# Side-chain substitutions in an antibody Fv against an archaeal enzyme

The target is a putative 6-carboxy-5,6,7,8-tetrahydropterin synthase from Archaeoglobus fulgidus. All structures and binding effects here are computed, not measured, and may be mistaken.

Target sequence: MEEEMIIGISTSFSAAHSIPGHKKCGKVHGHNFKVEVEISGKVKENGMVMDFFDLKRIVNEVVAKFDHTLLNEQIEIPTSENICLRIFSELAEKGLNVRRVRVAENEDKWAEIRR

Starting design: VH: EVQLVQSGAEVKKPGSSVKVSCKASGGIFYVMGFSWVRQAPGQGLEWMGVIILLIDTTNYAQKFQGRVTITADESTSTAYMELSSLRSEDTAVYYCARVIFWSKLLAYWGQGTLVTVSS VL: NFMLTQPHSVSESPGKTVTISCTRSSGNIGKSFVQWYQQRPGSAPTTVIYENNKRPSGVPDRFSGSIDSSSNSASLTISGLKTEDEADYYCQSSEIGTYILVFGGGTKLTVL

A model of the two together, with the target as the first chain:
């Protein structure tokens, strides 16, 4: 029996960035970035795809590297899109079947990748 | 452990084409791109192009635009570089490398493939 | 785009310090990451510095990288030189906001 249950968590980090070459966002400024992550998997005998505490721990390990940093030191062009793509890539490399990552710099502006 | 294994050495005549393969193992195939870099005998490294799988983007160095094609096949975990209209100046070792898209680091390299172009 | 210029060769004695420069012809070197690769004869390059000044696991802390915006250059510094450091060294950067990569011409390091 094939099952593809999706589970998700959200977290956040606070960081500064500048967008090199951008007329308006070229100066260093900060955001509280909200991160949403969805993974898929088979529901196991314990009724879970994965323990939410474990999922949140793994996601927080990835985002903790950005918290209270200047993102430009880790991502060449730290747009919401590139932050999103990097988080997606790192979670996939940690063995998660990542289906969606969303990075919002505020309530109104966000980037999202689905696979 | 990420590994890249390239196809074997080739001898080609001027005007022909060559297609070099790069089989990847380890890691998640689509999260890093593939870049191709060549090195003529006694010369430095020369970037040829890249494919970034996660965002479906391909870019080529201006020098090779129109002669080079870079592709990837996820089902076989293999990237390819094809160079057409070969000249003697194309004699080089051709490397594939995995590229990290946010830093553009060439993090893992294949063993290289010697392509010799002679009449 | 732009060129990255390195000295053709440098040499220094074991135990001493050497610095290899990488000068960018146009655009601001500080806007893109600089990587440094080591290549021994007959082998593929390996990374010694990435993202300007970071070392991969297994690269000794005697390797360091820096950026000088005023001279529009990057530097690889190797202290406590060992004979095993003898190799070719390449810097690499990119055009900002693109996936167009550029290598420096390479520097042959001789440890005498």

Numbering is sequential along each chain. Binder residues are marked VH or VL; unmarked residues are the target's.

The starting design lays VH Ile28, Tyr30, Val31, Leu54, Ile55 and Phe101 along the target helix spanning Leu85 to Glu93. VH Trp102 reaches between that helix and the loop holding Glu76, a residue also engaged by VH Lys104, VL Phe33 and VL Ser94. This design is the first template, meaning the best so far, from which each candidate is made.

Candidate 1. The binder is altered by VH Leu105Val + VL Lys31Leu + VL Ile96Tyr. VH Leu105 has no stable contact, VL Lys31 grazes Pro20 and Glu76, and VL Ile96 rests on Ile77. The predicted grip is about unchanged, so the template stays. VL Leu31 meets Pro20, and VL Tyr96 hydrogen-bonds to that residue's backbone, additions that may be too peripheral to count here.

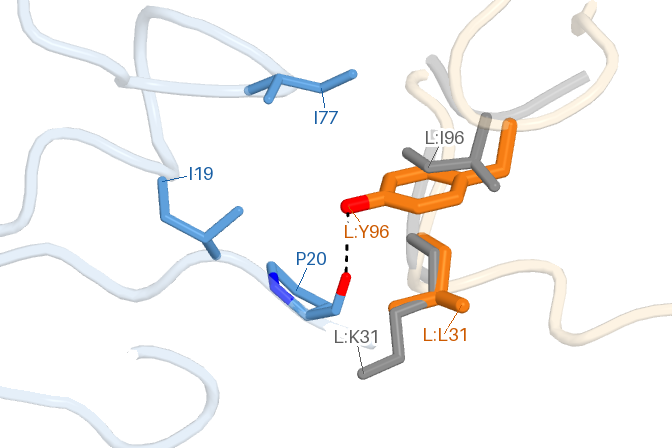
VL Ile96Tyr and VL Lys31Leu near Pro20 and Ile77, with old side chains gray, new ones orange and target residues blue. Dashes in these pictures mark polar contacts in a single prediction; only those that persist from model to model count as bonds in the text.

Candidate 2. VH Ile55Val + VL Ser32His changes a residue lying against Leu85 and one brushing Glu76. Under this variant, the modelled interaction is essentially unaffected, and the template stays. Both replacements keep those contacts, suggesting that valine suffices beside Leu85. Elsewhere, VH Phe101 leaves Arg86 and VL Lys54 loses its hydrogen bond, without evident cost.

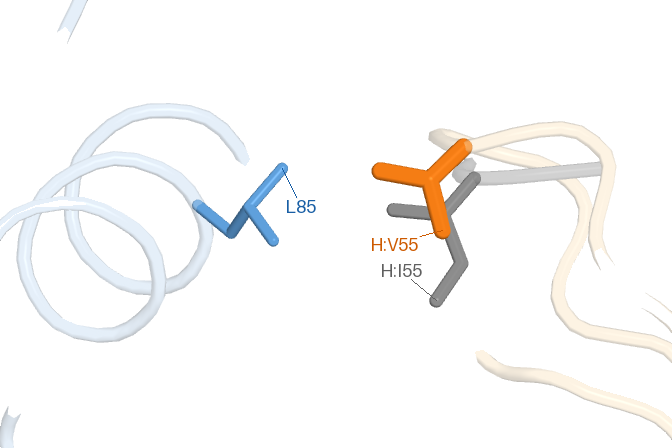
VH Ile55Val beside Leu85.

Candidate 3. VL Phe33Tyr + VL Lys54Leu alters a ring covering Glu73 through Glu76 and a lysine bonded to the Glu73 backbone. Versus the template, the pair is predicted to bind worse and is dropped. VL Tyr33 hydrogen-bonds along the loop backbone but packs less broadly, while VL Leu54 makes no lasting contact. The new bonds may not repay the cost of stripping water from polar groups, though either substitution could be responsible.

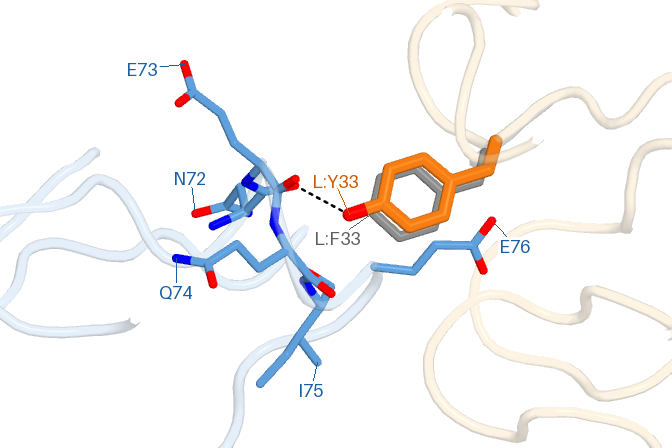
VL Phe33Tyr with target residues Asn72 through Glu76.

Candidate 4. The binder receives VH Leu54Asn + VL Lys31Val. VH Leu54 nestles among Leu85, Phe88 and Ile113, whereas VL Lys31 only skims the target. The computed grip loosens, and the template stays. VH Asn54 retains only Leu85, VH Ile55 slips off that residue, and VL Val31 has no steady partner. A polar amide probably suits this hydrophobic patch poorly.

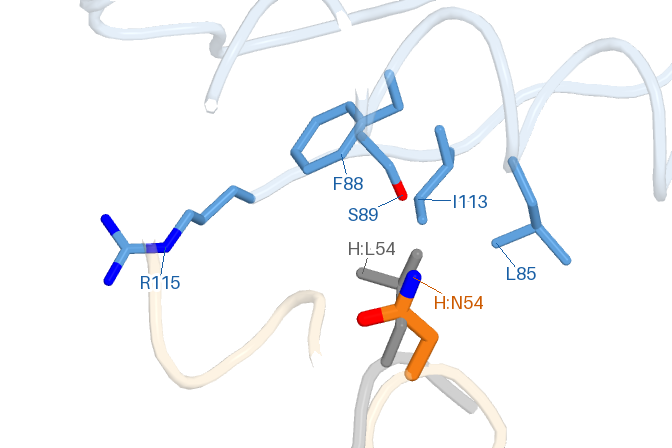
VH Leu54Asn near Leu85, Phe88 and Ile113.

Candidate 5. In VH Met32Gln + VH Phe101Pro + VL Lys31Arg, only the outgoing phenylalanine has firm contacts, with Leu85 and Arg86. Under this variant, interaction is predicted to be favoured, and it becomes the template. VH Gln32 hydrogen-bonds to Glu93, VH Pro101 keeps Leu85, and VL Arg31 reaches Pro20. Ser89 also gains packing from VH Trp102 and a bond from the VH Val31 backbone. The loops may fit the helix better, but no single substitution can take the credit.

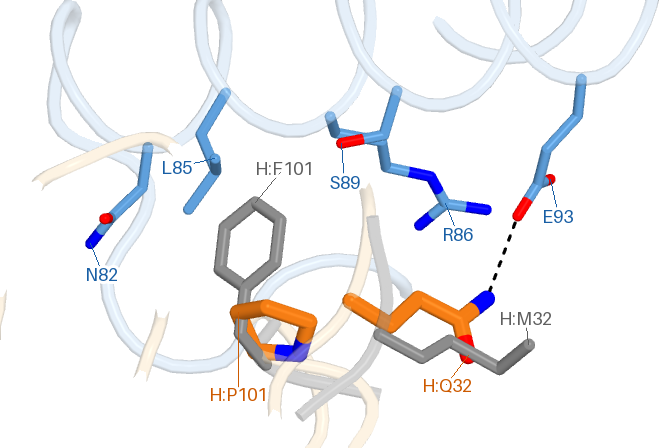
VH Phe101Pro and VH Met32Gln near Leu85, Arg86, Ser89 and Glu93.

Candidate 6. VH Ile28Val + VH Pro101Phe + VL Asn28Asp replaces residues touching, respectively, Glu93, Leu85 and nothing consistently. Versus the template, it is expected to bind about equally well and is not kept. VH Val28 holds Glu93 and VH Phe101 covers Leu85 and Ser89, while VH Trp102 loses its loop contacts. Gains and losses may cancel, and the proline seems dispensable.

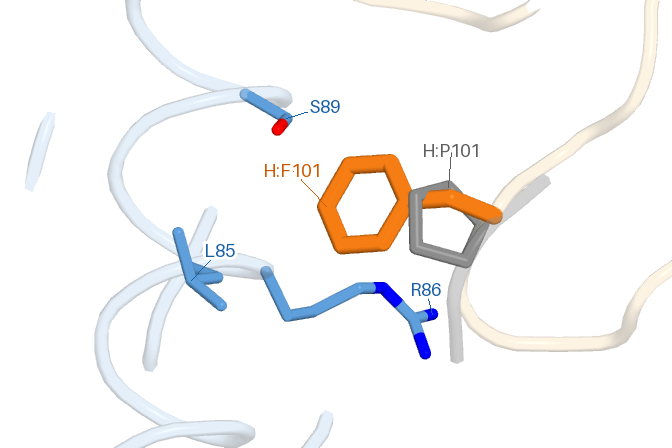
VH Pro101Phe beside Leu85, Arg86 and Ser89.

Candidate 7. The binder is altered by VH Ile28Val + VL Asn28Asp + VL Arg31Gly, repeating two substitutions and removing the arginine that leans on Pro20. Its modelled grip stays much as it was, and the template stands. VH Val28 adds Ala92 and a backbone hydrogen bond to Glu93, while VL Gly31 leaves Pro20. VH Gln32 loses its bond to Glu93, so that bond appears replaceable.

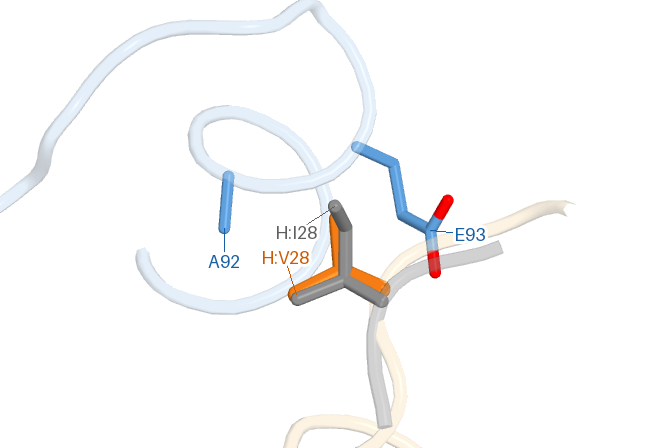
VH Ile28Val beside Ala92 and Glu93.

Candidate 8. VH Ile28Leu + VH Trp102Gln + VL Ser32Asn changes a Glu93 contact, the tryptophan lying on Ile75, Arg86 and Ser89, and a serine grazing Glu76. Under this variant, predicted interaction is strongly disfavoured, and the template stays. VH Leu28 shifts to Ala92 and VL Asn32 bonds to Glu76. VH Gln102 keeps the backbone bond to Glu76 and contacts Leu85 and Arg86, but gives up Ile75 and Ser89. Losing the broad indole ring is the likeliest cause, with packing also thinning at Phe88 and Ile113.

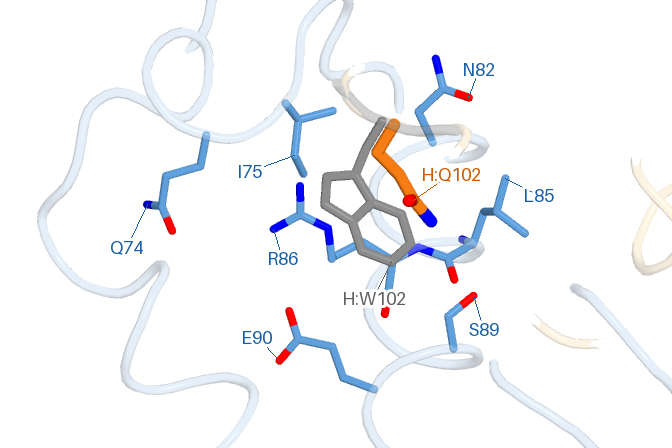
VH Trp102Gln among Ile75, Leu85, Arg86 and Ser89.

Candidate 9. VL Phe33His + VL Glu51Ile exchanges the ring over Glu73 through Glu76 and a glutamate that scarcely reaches Glu73 and Gln74. Versus the template, computed binding is about equal, so neither is adopted. VL His33 keeps Ile75 and Glu76 and bonds to the Asn72 backbone, while VL Ile51 remains marginal. A smaller, polar ring seems tolerable here.

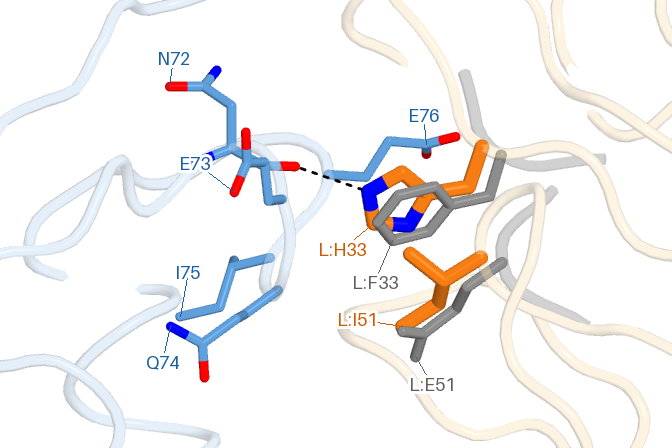
VL Phe33His and VL Glu51Ile with target residues Asn72 through Glu76.

Candidate 10. The binder takes VL Arg31Leu + VL Ile96Tyr. The arginine rests on Pro20, and the isoleucine now only brushes Pro20 and Ile77. The predicted grip tightens slightly, making this the template. VL Leu31 keeps Pro20, while VL Tyr96 presses on Pro20 and Ile77 and bonds to the Pro20 backbone. Fuller coverage may help, but the same residues gave no gain in candidate 1, so the benefit seems to depend on context.

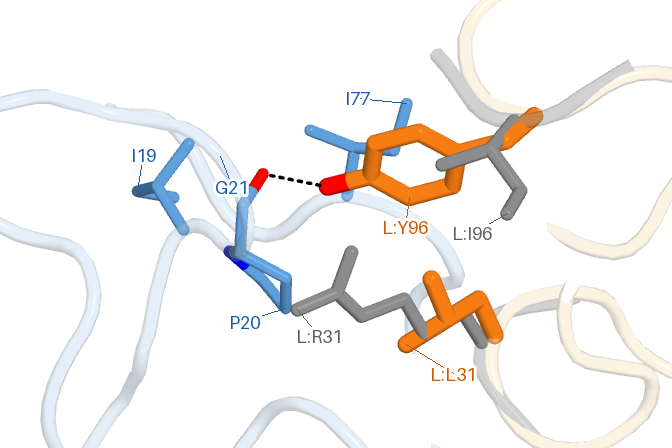
VL Ile96Tyr and VL Arg31Leu near Pro20 and Ile77.

Candidate 11. VH Trp102Asp + VL Ser32Lys + VL Tyr96Leu replaces the tryptophan between helix and loop, the serine near Glu76, and the tyrosine on Pro20 and Ile77. Under this variant, modelled interaction is heavily disfavoured, and the template stays. VH Asp102 forms a salt bridge with Arg86, as does VL Lys32 with Glu76. However, the tryptophan's packing and backbone bond vanish, and VL Leu96 hardly reaches Ile77. Charge pairs, which compete with water, apparently cannot replace the aromatic contacts.

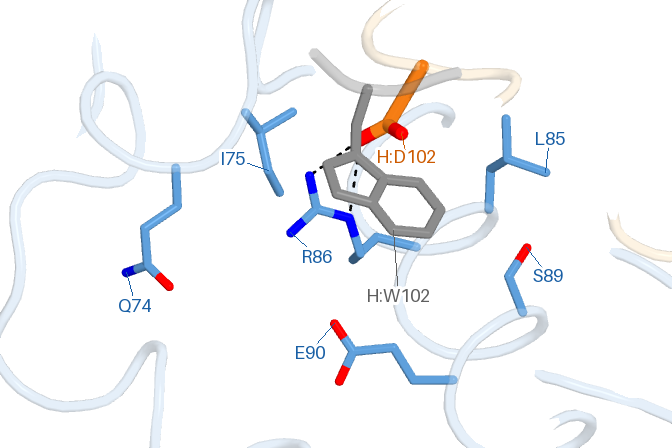
VH Trp102Asp among Ile75, Arg86 and Ser89.

Candidate 12. VH Gly33Ala + VH Ala107Asp changes two loop residues with no stable target contact. Versus the template, the pair is predicted to bind better and is carried forward. Neither new residue engages the target, although VH Val31 gains Phe88 and Ala92 while losing its bond to Ser89. Direct contacts do not explain the result; an effect on loop shape is possible.

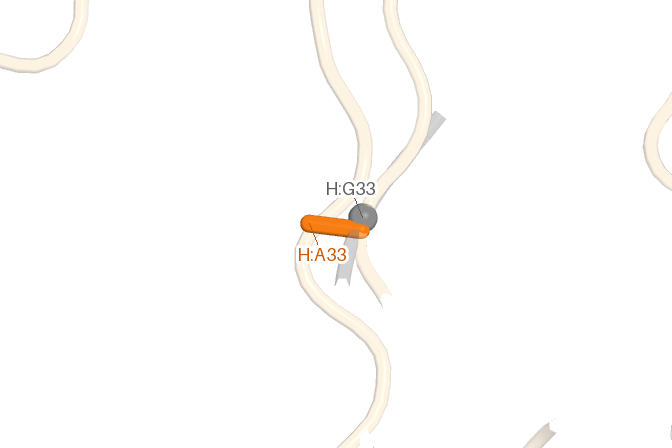
VH Gly33Ala, with no target residue close enough to be drawn.

Candidate 13. The binder is altered by VH Ile55Phe + VL Glu51Gln. The isoleucine now only skims Leu85 and Ile113, as the glutamate does Glu73 and Gln74. The expected grip is about the same, and the template stays. VH Phe55 settles against Leu85 and Ile113, and VL Gln51 bonds to the Glu73 backbone. Together with candidate 2, this suggests that hydrophobic size matters little at VH position 55.

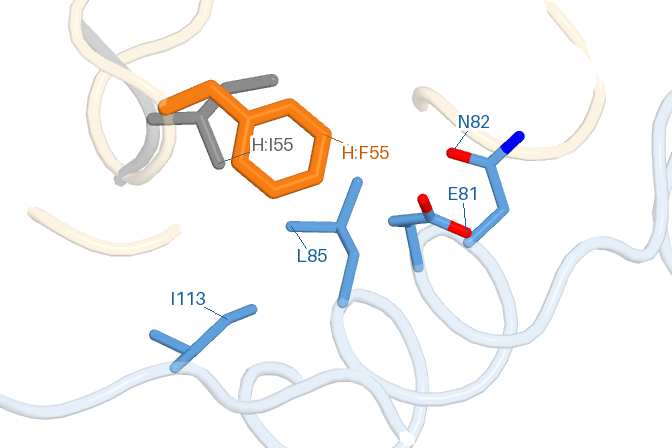
VH Ile55Phe near Leu85 and Ile113.

Candidate 14. VH Val31Tyr + VH Trp102Tyr replaces a valine set among Phe88, Ser89, Ala92 and Glu93, and the tryptophan on Ile75, Arg86 and Ser89. Under this variant, computed interaction is sharply disfavoured, and both are dropped. VH Tyr31 bonds to the Val98 backbone but leaves Ser89 and Glu93. VH Tyr102 bonds to Arg86 but leaves Ile75 and Ser89. VH Ile28 and VH Tyr30 also lose helix contacts, so crowding by the first tyrosine may compound the loss of the indole.

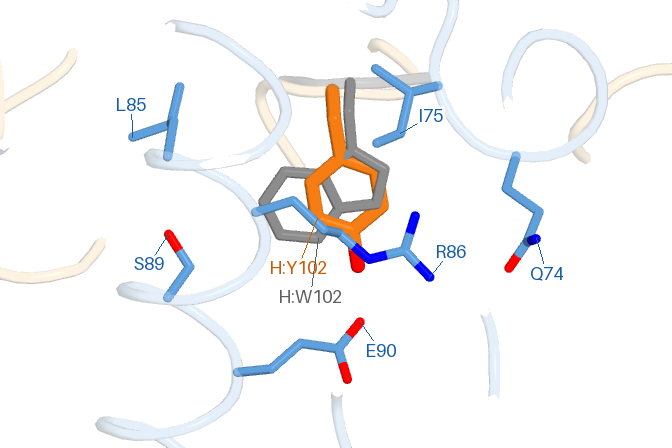
VH Trp102Tyr among Ile75, Arg86 and Ser89.

The best design is candidate 12, predicted to bind far better than the start, with a confidently modelled interface. It carries VH Met32Gln + Gly33Ala + Phe101Pro + Ala107Asp and VL Lys31Leu + Ile96Tyr.

Final design: VH: EVQLVQSGAEVKKPGSSVKVSCKASGGIFYVQAFSWVRQAPGQGLEWMGVIILLIDTTNYAQKFQGRVTITADESTSTAYMELSSLRSEDTAVYYCARVIPWSKLLDYWGQGTLVTVSS VL: NFMLTQPHSVSESPGKTVTISCTRSSGNIGLSFVQWYQQRPGSAPTTVIYENNKRPSGVPDRFSGSIDSSSNSASLTISGLKTEDEADYYCQSSEYGTYILVFGGGTKLTVL

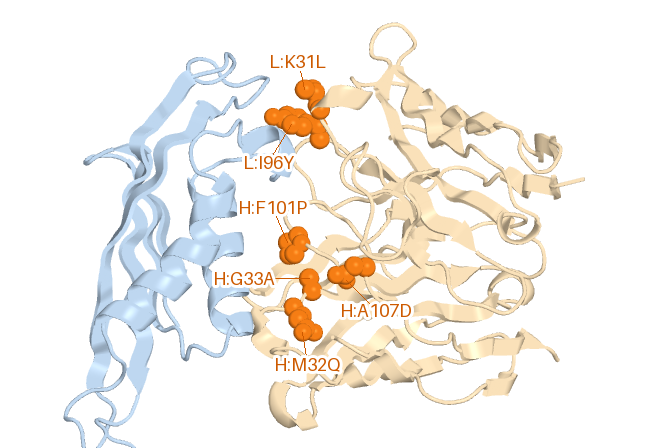
The final complex, with the target pale blue, the binder pale orange and side chains that differ from the start as orange spheres.

Against this target, the predictions favour tryptophan at VH 102 between helix and loop, a hydrophobic side chain at VH 54 against Leu85, Phe88 and Ile113, and a compact one at VH 31. On the target's loops, they favour phenylalanine or histidine at VL 33 and, modestly, VL Leu31 with VL Tyr96 around Pro20. The best model also keeps VH Lys104 and VL Ser94 on Glu76, and VH Tyr30 and VH Glu74 on Arg115, though these are never varied. VH Ala33 and VH Asp107 help as a pair, apparently indirectly.

Because substitutions come in groups, individual roles remain inferences. The clearest thing to avoid is trading broad nonpolar packing for hydrogen bonds or salt bridges: every candidate that replaces VH Trp102 gains polar contacts yet is predicted to bind far worse.